# Nanobody mutations against an Actinomycetes BON domain-containing protein

The target was a BON domain-containing protein from Actinomycetes.

Target sequence: MLDALPVTDIGKPYKLTLRADATRRAIAEALAPFNGVTVDAVIEDGTVVAIVTLMSEVDKTRVTATLSRYTVPFRLTFQGNS

Starting nanobody, numbered sequentially like the target: QVQLQESGGGLVQPGGSLRLSCAASGDISNIYAMGWYRQAPGHQRELVAVKYVGGVTKYTESVKGRFTISRDNARKMVYLQMNSLKPEDTAVYYCNARDGLYSGYGTEPDQYWGQGTQVTVSS

Modelled complex:
């Protein structure tokens, strides 16, 4: 749910929020073949960054290679490391 | 963990160029972003440039077209090429790295900082 819903066309946070949701969905679709992967997206330094949570480090290389086809910043995290 | 060491700062005349280097040591396998911040006396530290895994690069507006960040993953180096320097670029420049290793949904990434290198642009 967007908090800063469309009050102006020049609202930079509004455009970034929509782009973040689109990014999350696109990355999730691209990673659908991988088991147990979840995707979210956040805003860092005015930029959308995908957060990809993996169940295992063994998928790291393959997921990274898959995502290298896109011009989207991403970070990988691992479920259960805490 | 990750240690960062900057080099390449110094005194330069307006219009001149400098190249900053940042050597990373330790395990950088989970570092998803490396970049440069700067802080002038009496000012808050501000982003200068950041390069994310996957190739996306961001610059603060005042340096666009003049500064270029690059990264050599094999040598664990990140560079900042600074051209057309202005007195307003005078600051301590810090290398930064962000670690994406999981610590919980919604958790801020761990950050590593170098000790800084002084850049002074003066006649």
């Amino acid at each position: 749910m967007l908090d800063a819903l469309p009050v102006t066309d020049i609202g930079k946070p509004y455009k970034l929020t929509l782009r973040a949701d689109a990014t999350r969905r696109a990355i999730a679709e691209a990673l659908a073949p991988f088991n147990g992967v979840t995707v979210d997206a956040v805003i860092e330094d005015g930029t959308v960054v995908a957060i990809v949570t993996l169940m295992s480090e063994v998928d790291k290389t393959r997921v990274t290679a898959t995502l290298s086809r896109y011009t989207v910043p991403f970070r990988l995290t691992f479920q259960g490391n805490s | 963990q990750v240690q960062l060491q900057e080099s390449g700062g110094g005194l330069v005349q307006p219009g001149g160029s400098l190249r900053l280097s940042c050597a990373a040591s330790g395990d950088i396998s989970n570092i998803y972003a490396m970049g440069w911040y700067r802080q002038a006396p009496g000012h808050q530290r501000e982003l200068v440039a950041v390069k994310y895994v996957g190739g996306v690069t961001k610059y603060t507006e005042s340096v666009k077209g003049r500064f270029t960040i690059s990264r050599d993953n094999a040598r664990k180096m990140v560079y900042l090429q600074m051209n057309s320097l202005k007195p307003e670029d005078t600051a301590v420049y810090y290398c930064n790295a962000r670690d994406g290793l999981y610590s919980g949904y919604g958790t801020e990434p761990d950050q590593y900082w170098g000790q800084g290198t002084q850049v002074t642009v003066s006649s």

All structures and binding outcomes described here were computed rather than measured.

## Step 1: R98K

Arg98, in the nanobody's CDR3, formed salt bridges with target Glu44 and Asp45 and was replaced by lysine. Predicted affinity was lower than for the starting design, which remained the current lead. The variant could not be placed reliably on the target. Lysine retains the charge, so arginine's longer reach and broad guanidinium group probably mattered for engaging both carboxylates.

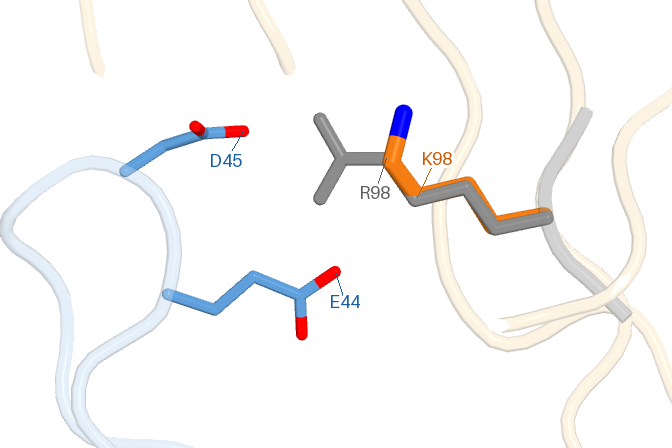
R98K beside target Glu44 and Asp45, with the old side chain gray, the new one orange and target residues blue. The close-ups each come from a single predicted structure, whose polar contacts are dashed; the discussion ignores those that don't recur across predictions.

## Step 2: Y32K

CDR1 Tyr32, which hydrogen-bonded to target Glu44 and lay against Glu44 and Arg75, became lysine. The mutation was predicted to impair binding and left the binding mode uncertain. A possible charge pair with Glu44 apparently could not replace the ring.

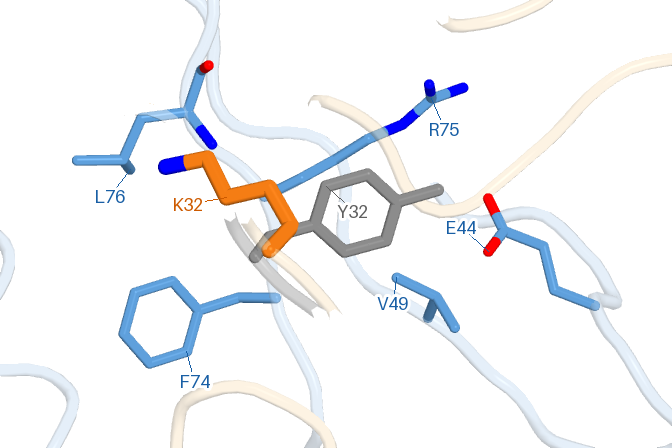
Y32K superimposed on the earlier pose, near target Glu44 and Arg75.

## Step 3: Y32M

Methionine next replaced the same tyrosine beside target Glu44 and Arg75. This variant was a poorer predicted binder, with no dependable pose. Methionine is hydrophobic but offers neither a flat face nor a hydroxyl, either of which may have been needed.

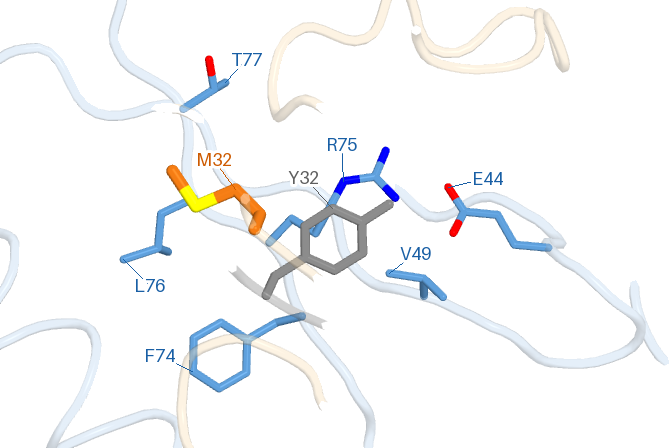
Y32M near target Glu44, Val49 and Arg75.

## Step 4: Y32E and Y102W

Tyr32 became glutamate, while CDR3 Tyr102, which touched target Phe78 and Asn81, became tryptophan. Predicted affinity decreased, and no credible complex emerged. Repulsion from target Glu44 or excess bulk near Phe78 could have been responsible.

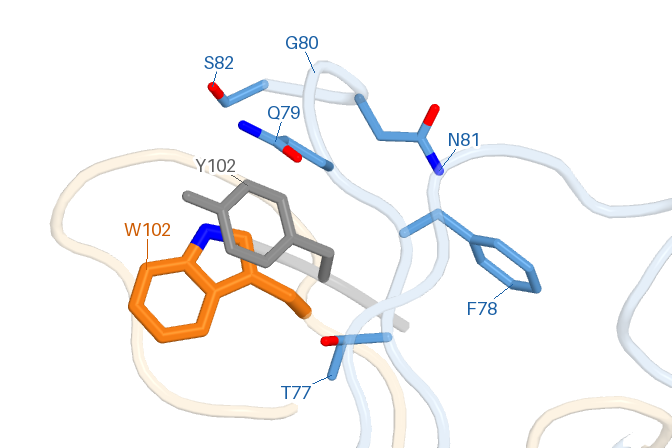
Y102W superimposed on the earlier pose, along target Thr77 to Ser82.

## Step 5: R98E

Glutamate replaced Arg98, the partner of target Glu44 and Asp45. The charge reversal lowered predicted affinity and left the pose unresolved, probably because it set an acid against an already acidic patch.

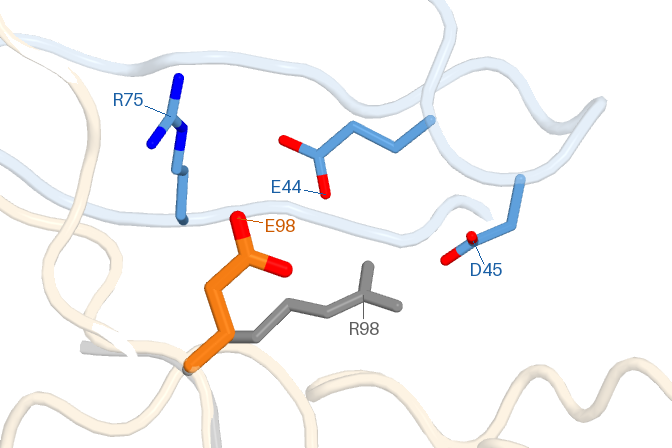
R98E superimposed on the earlier pose, near target Glu44, Asp45 and Arg75.

## Step 6: R98T

The same salt-bridging arginine was changed to threonine. Binding was predicted to be impaired, and the nanobody's placement was uncertain. A short, neutral side chain avoids repulsion but presumably could not replace the salt bridges.

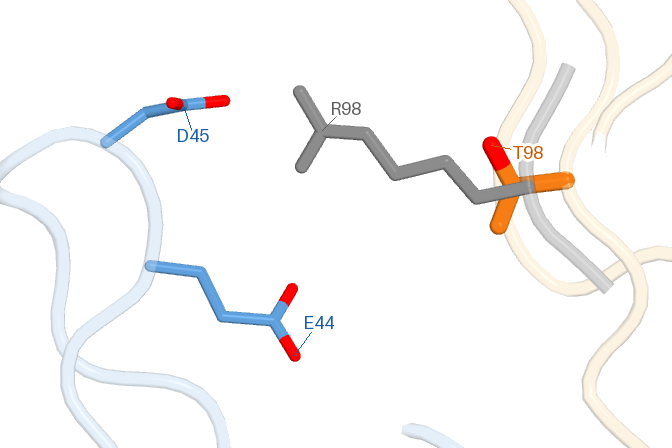
R98T near target Glu44 and Asp45.

## Step 7: Y32R and R98K

Tyr32 and Arg98, both in contact with target Glu44, became arginine and lysine, respectively. The result was a poorer predicted binder without a trustworthy pose. Extra positive charge near the acidic patch did not appear to compensate for the original side chains.

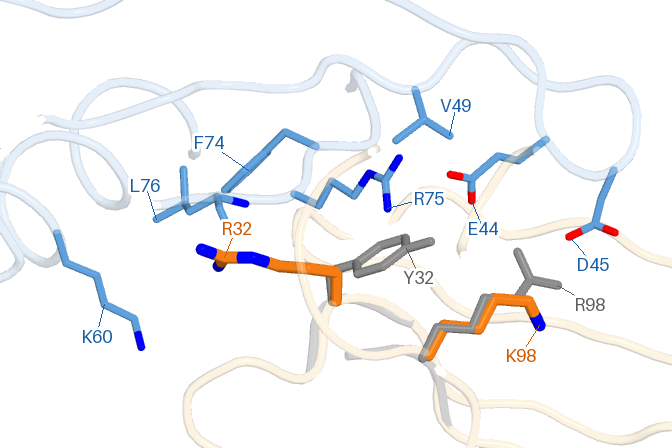
Y32R and R98K superimposed on the earlier pose, near target Glu44, Asp45 and Arg75.

## Step 8: Y32D

Aspartate replaced Tyr32 alongside target Glu44 and Arg75. Predicted affinity was lower, and the complex was poorly defined. Since basic, acidic and aliphatic replacements had fared alike, loss of the phenolic ring was a likelier explanation than charge.

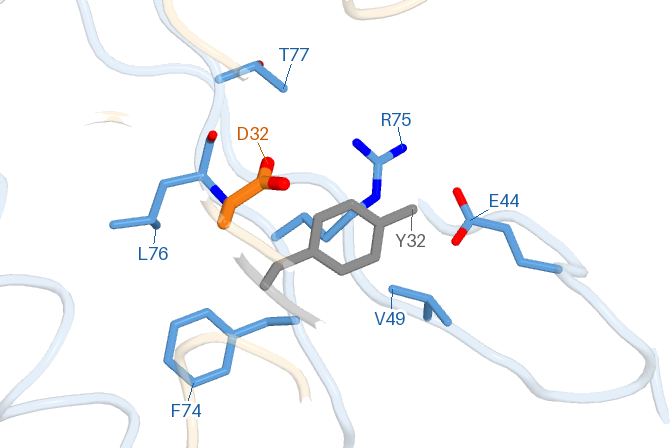
Y32D near target Glu44 and Arg75.

## Step 9: Y52F, R98Q and T107R

CDR2 Tyr52, which hydrogen-bonded to target Asp45 and touched Val49 and Pro73, became phenylalanine. In CDR3, the salt-bridging Arg98 became glutamine, and Thr107, which grazed target Arg75, became arginine. Together they decreased predicted affinity and yielded no reliable pose. Loss of Arg98 could have sufficed, although the other mutations were not isolated.

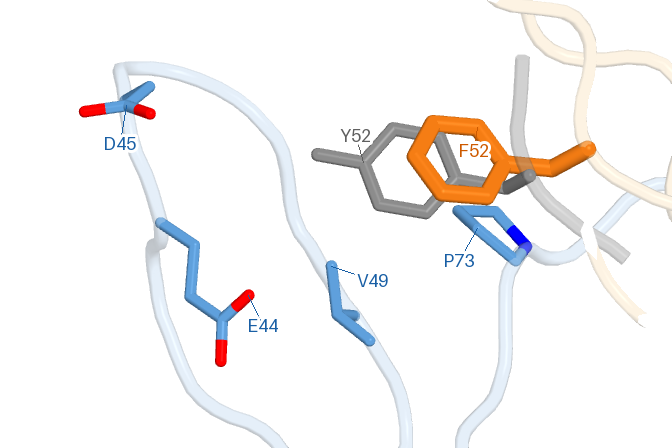
Y52F near target Glu44, Asp45, Val49 and Pro73.

## Step 10: V56S and G100W

CDR2 Val56, resting against target Pro73, became serine, and CDR3 Gly100, lightly touching target Arg75 to Thr77, became tryptophan. The pair was predicted to impair binding, and the pose was doubtful, so the starting design remained the current lead. Tryptophan may have crowded the target strand, or serine may have weakened a hydrophobic contact.

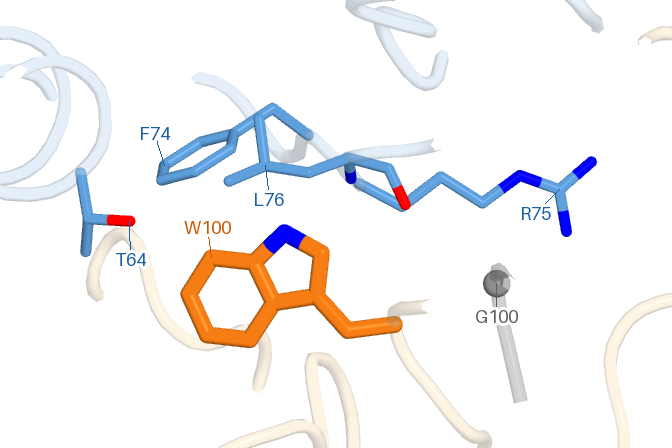
G100W near target Thr64, Phe74, Arg75 and Leu76.

## Step 11: G54N and Y102A

CDR2 Gly54, which had no consistent target contact, became asparagine, and Tyr102, against target Phe78 and Asn81, became alanine. Predicted affinity was much higher, and this variant became the current lead.

The pose shifted. Asn54 hydrogen-bonded to target Thr47 and touched Thr71 and Pro73. Ala102 lay against target Phe78, and its backbone hydrogen-bonded to Lys60 and to the Leu76 backbone. Nanobody Tyr32 gained contact with Pro73 and Tyr52 with Glu44, while Tyr52, Val53 and Val56 left Val49, Phe74 and Pro73, respectively. Alanine may have let CDR3 approach the target strand while asparagine anchored CDR2, but their contributions could not be separated.

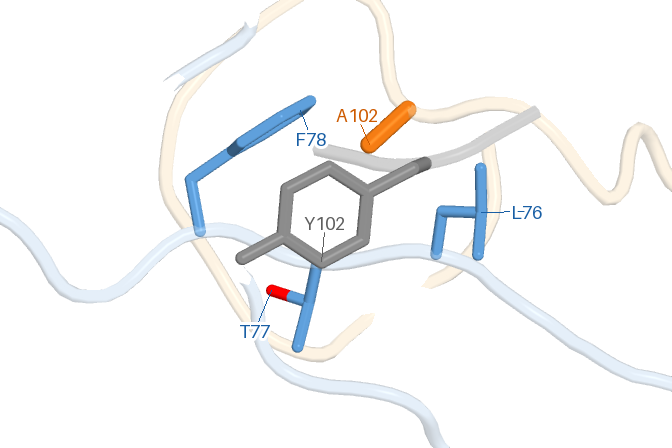
Y102A near target Leu76, Thr77 and Phe78, with the previous binder superimposed on the new pose.

## Step 12: Y52F, Y105D and T107Y

Tyr52, now hydrogen-bonded to target Glu44 and Asp45, became phenylalanine. CDR3 Tyr105, along target Phe78 to Gly80, became aspartate, and Thr107, whose backbone bonded to target Arg75, became tyrosine. Predicted affinity increased, and all three were carried into the current lead.

Phe52 lost the hydrogen bonds but still touched target Glu44, Asp45, Thr47 and Pro73. Asp105 made only glancing contacts. Tyr107 kept the backbone bond, hydrogen-bonded to target Asp40 and covered Val42 and Ile51. The backbones of nanobody Gly104 and Gly106 gained bonds to Thr77 and Arg75, respectively, and Leu101 moved from Leu76 to Phe78. Tyr107 plausibly contributed by matching a hydrophobic patch with an acidic rim, though it was not tested alone.

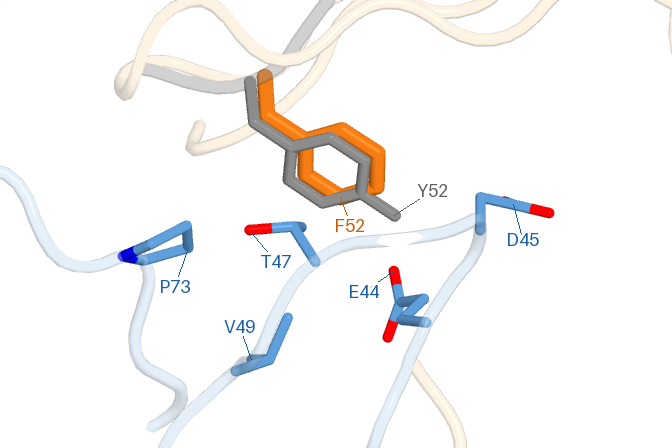
Y52F near target Glu44, Asp45, Thr47 and Pro73.

## Step 13: V50Y and V56L

In CDR2, Val50, touching target Asp45, became tyrosine, and Val56, touching target Thr47, became leucine. The variant was a much poorer predicted binder than the current lead. Leu56 still reached Thr47, but Tyr50 made no lasting contact. Nanobody Phe52 left Glu44, Val53 left Pro73, and Asn54 lost its Thr47 hydrogen bond while gaining contact with Thr71. The added bulk probably displaced CDR2.

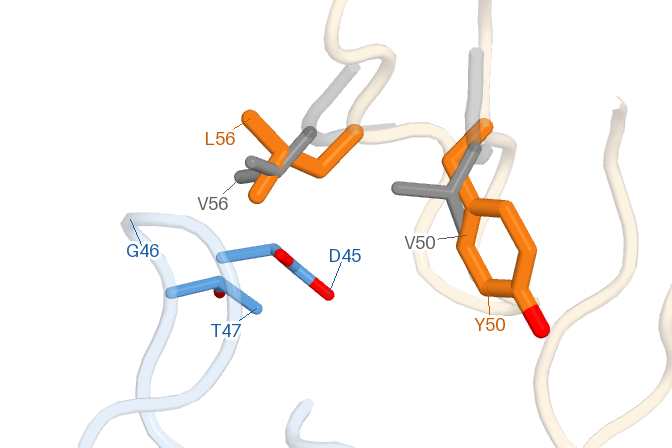
V50Y and V56L near target Asp45, Gly46 and Thr47.

## Step 14: V53I and Y107T

CDR2 Val53, against target Pro73, became isoleucine, and Tyr107, spanning target Asp40, Val42 and Ile51, reverted to threonine. Predicted affinity was lower. Ile53 preserved the Pro73 contact, whereas Thr107 kept only the backbone bond to Arg75, making loss of the tyrosine the likelier cause.

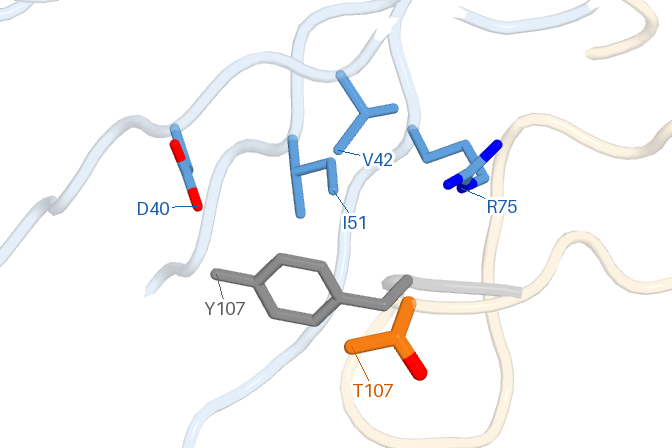
Y107T near target Asp40, Val42, Ile51 and Arg75.

## Step 15: Y107D and P109G

Tyr107 was changed to aspartate, and CDR3 Pro109, which rested against target Arg75, to glycine. These mutations were predicted to impair binding severely. Neither new residue held a target contact. Nanobody Ala102 and Gly104 lost their backbone bonds to Leu76 and Thr77, and Leu101 slid from Phe78 to Leu76. A new salt bridge from nanobody Lys58 to Asp45 did not compensate. Losing the ring, placing an acid near Asp40 and loosening the loop may all have contributed.

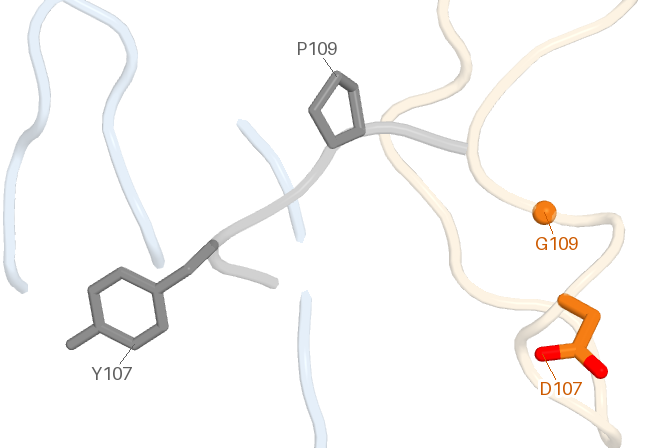
Y107D and P109G, with the previous binder superimposed on the new pose and no target residues drawn.

## Step 16: Y32N and K58R

Tyr32, by now hydrogen-bonded to target Glu44 and Arg75 and also touching Val49 and Pro73, became asparagine. CDR2 Lys58, against target Asp45, became arginine. Predicted affinity decreased sharply. Asn32 bonded only to the target Phe74 backbone, while Arg58 stayed against Asp45 and bonded to its backbone. Nanobody Asn54 and Tyr107 lost their bonds to Thr47 and Arg75, respectively. As in earlier steps, removing the Tyr32 ring was the probable cause.

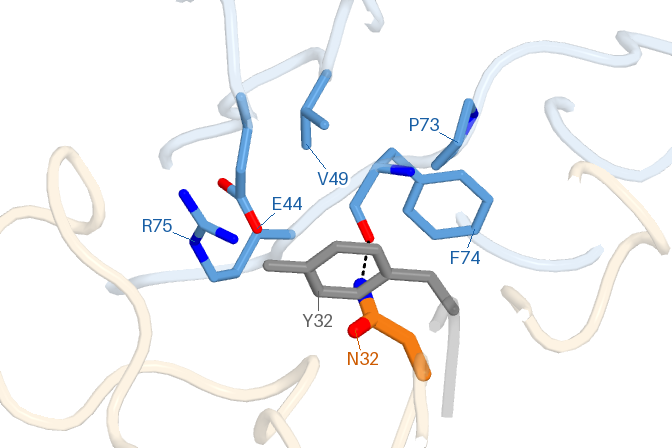
Y32N near target Glu44, Val49, Pro73, Phe74 and Arg75.

## Step 17: N30L

CDR1 Asn30, which hydrogen-bonded to target Lys60 at the start but only brushed it in the current lead, became leucine. The variant was a better predicted binder and became the current lead. Leu30 settled against target Phe74, and nanobody Lys58 gained a salt bridge with Asp45. Exchanging an underused polar group for hydrophobic contact with an aromatic ring probably explained the gain.

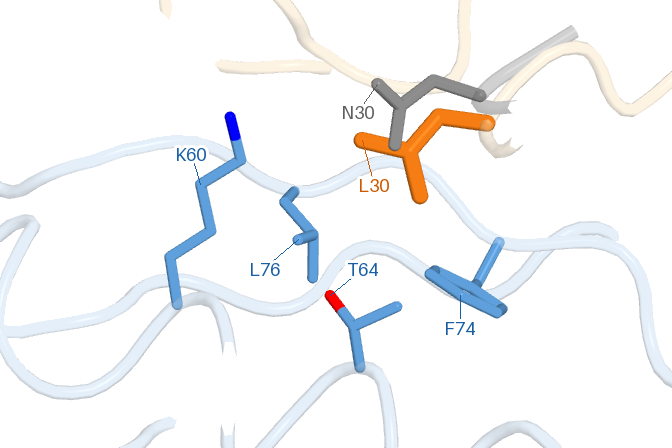
N30L near target Lys60, Thr64, Phe74 and Leu76.

## Step 18: R98P

Proline replaced Arg98, which still bridged target Glu44 and Asp45. Predicted affinity was far lower, and no convincing pose was found. Proline removed the guanidinium group, like every other replacement here, and may also have distorted the base of CDR3.

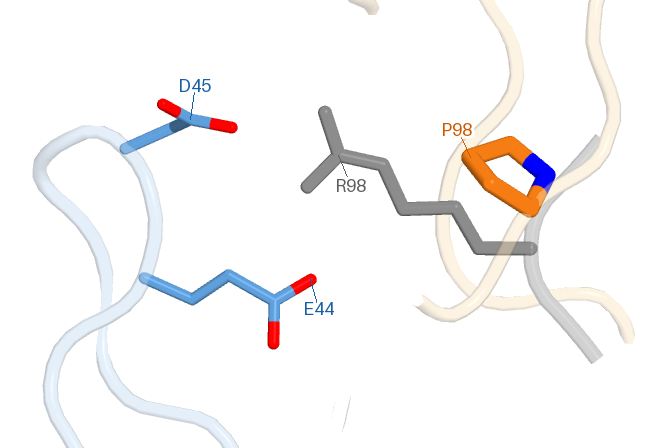
R98P superimposed on the earlier pose, near target Glu44 and Asp45.

## Step 19: D105L

CDR3 Asp105, in marginal contact with target Ile51 and Thr77, became leucine. Predicted affinity was essentially unchanged, and the current lead was retained. Leu105 only skimmed those residues, along with target Asn81 and Ser82, suggesting that this side chain contributed little.

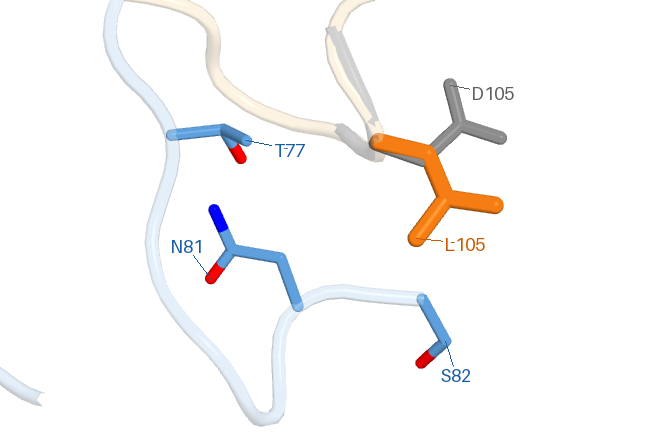
D105L near target Thr77, Asn81 and Ser82.

## Final design and target preferences

The best design came from step 17 and carried N30L, Y52F, G54N, Y102A, Y105D and T107Y. Its predicted affinity was much higher than that of the starting nanobody, and its interface was modelled with confidence.

Final sequence: QVQLQESGGGLVQPGGSLRLSCAASGDISLIYAMGWYRQAPGHQRELVAVKFVNGVTKYTESVKGRFTISRDNARKMVYLQMNSLKPEDTAVYYCNARDGLASGDGYEPDQYWGQGTQVTVSS

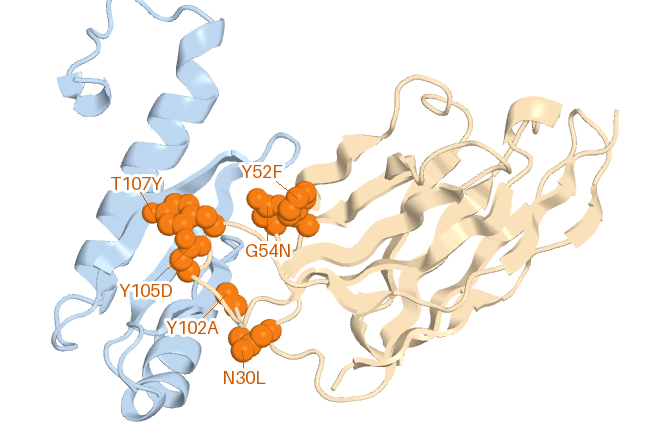
The final complex, with the target pale blue, the nanobody pale orange and side chains differing from the start shown as orange spheres.

The predictions favored a nanobody that met target Glu44 and Asp45 with arginine at position 98, and kept tyrosine at 32 to span Glu44, Val49, Pro73 and Arg75. They also favored leucine at 30 against target Phe74 and tyrosine at 107 over target Asp40, Val42 and Ile51.

In the preferred models, the CDR3 backbone bonded to the target strand from Arg75 to Thr77, with small residues at 100, 102, 104 and 106, Leu101 against Phe78 and Pro109 against Arg75. CDR2 held target Thr47 through Asn54, Pro73 through Phe52 and Val53, and Asp45 through Lys58. Position 105 accepted aspartate or leucine.

The predictions argued against replacing Arg98 or Tyr32, even when charge or hydrophobicity was preserved. On the less direct evidence of combined mutations, they also disfavored tryptophan at 100 or 102, enlarging both Val50 and Val56, and removing the rings at 107 and 109.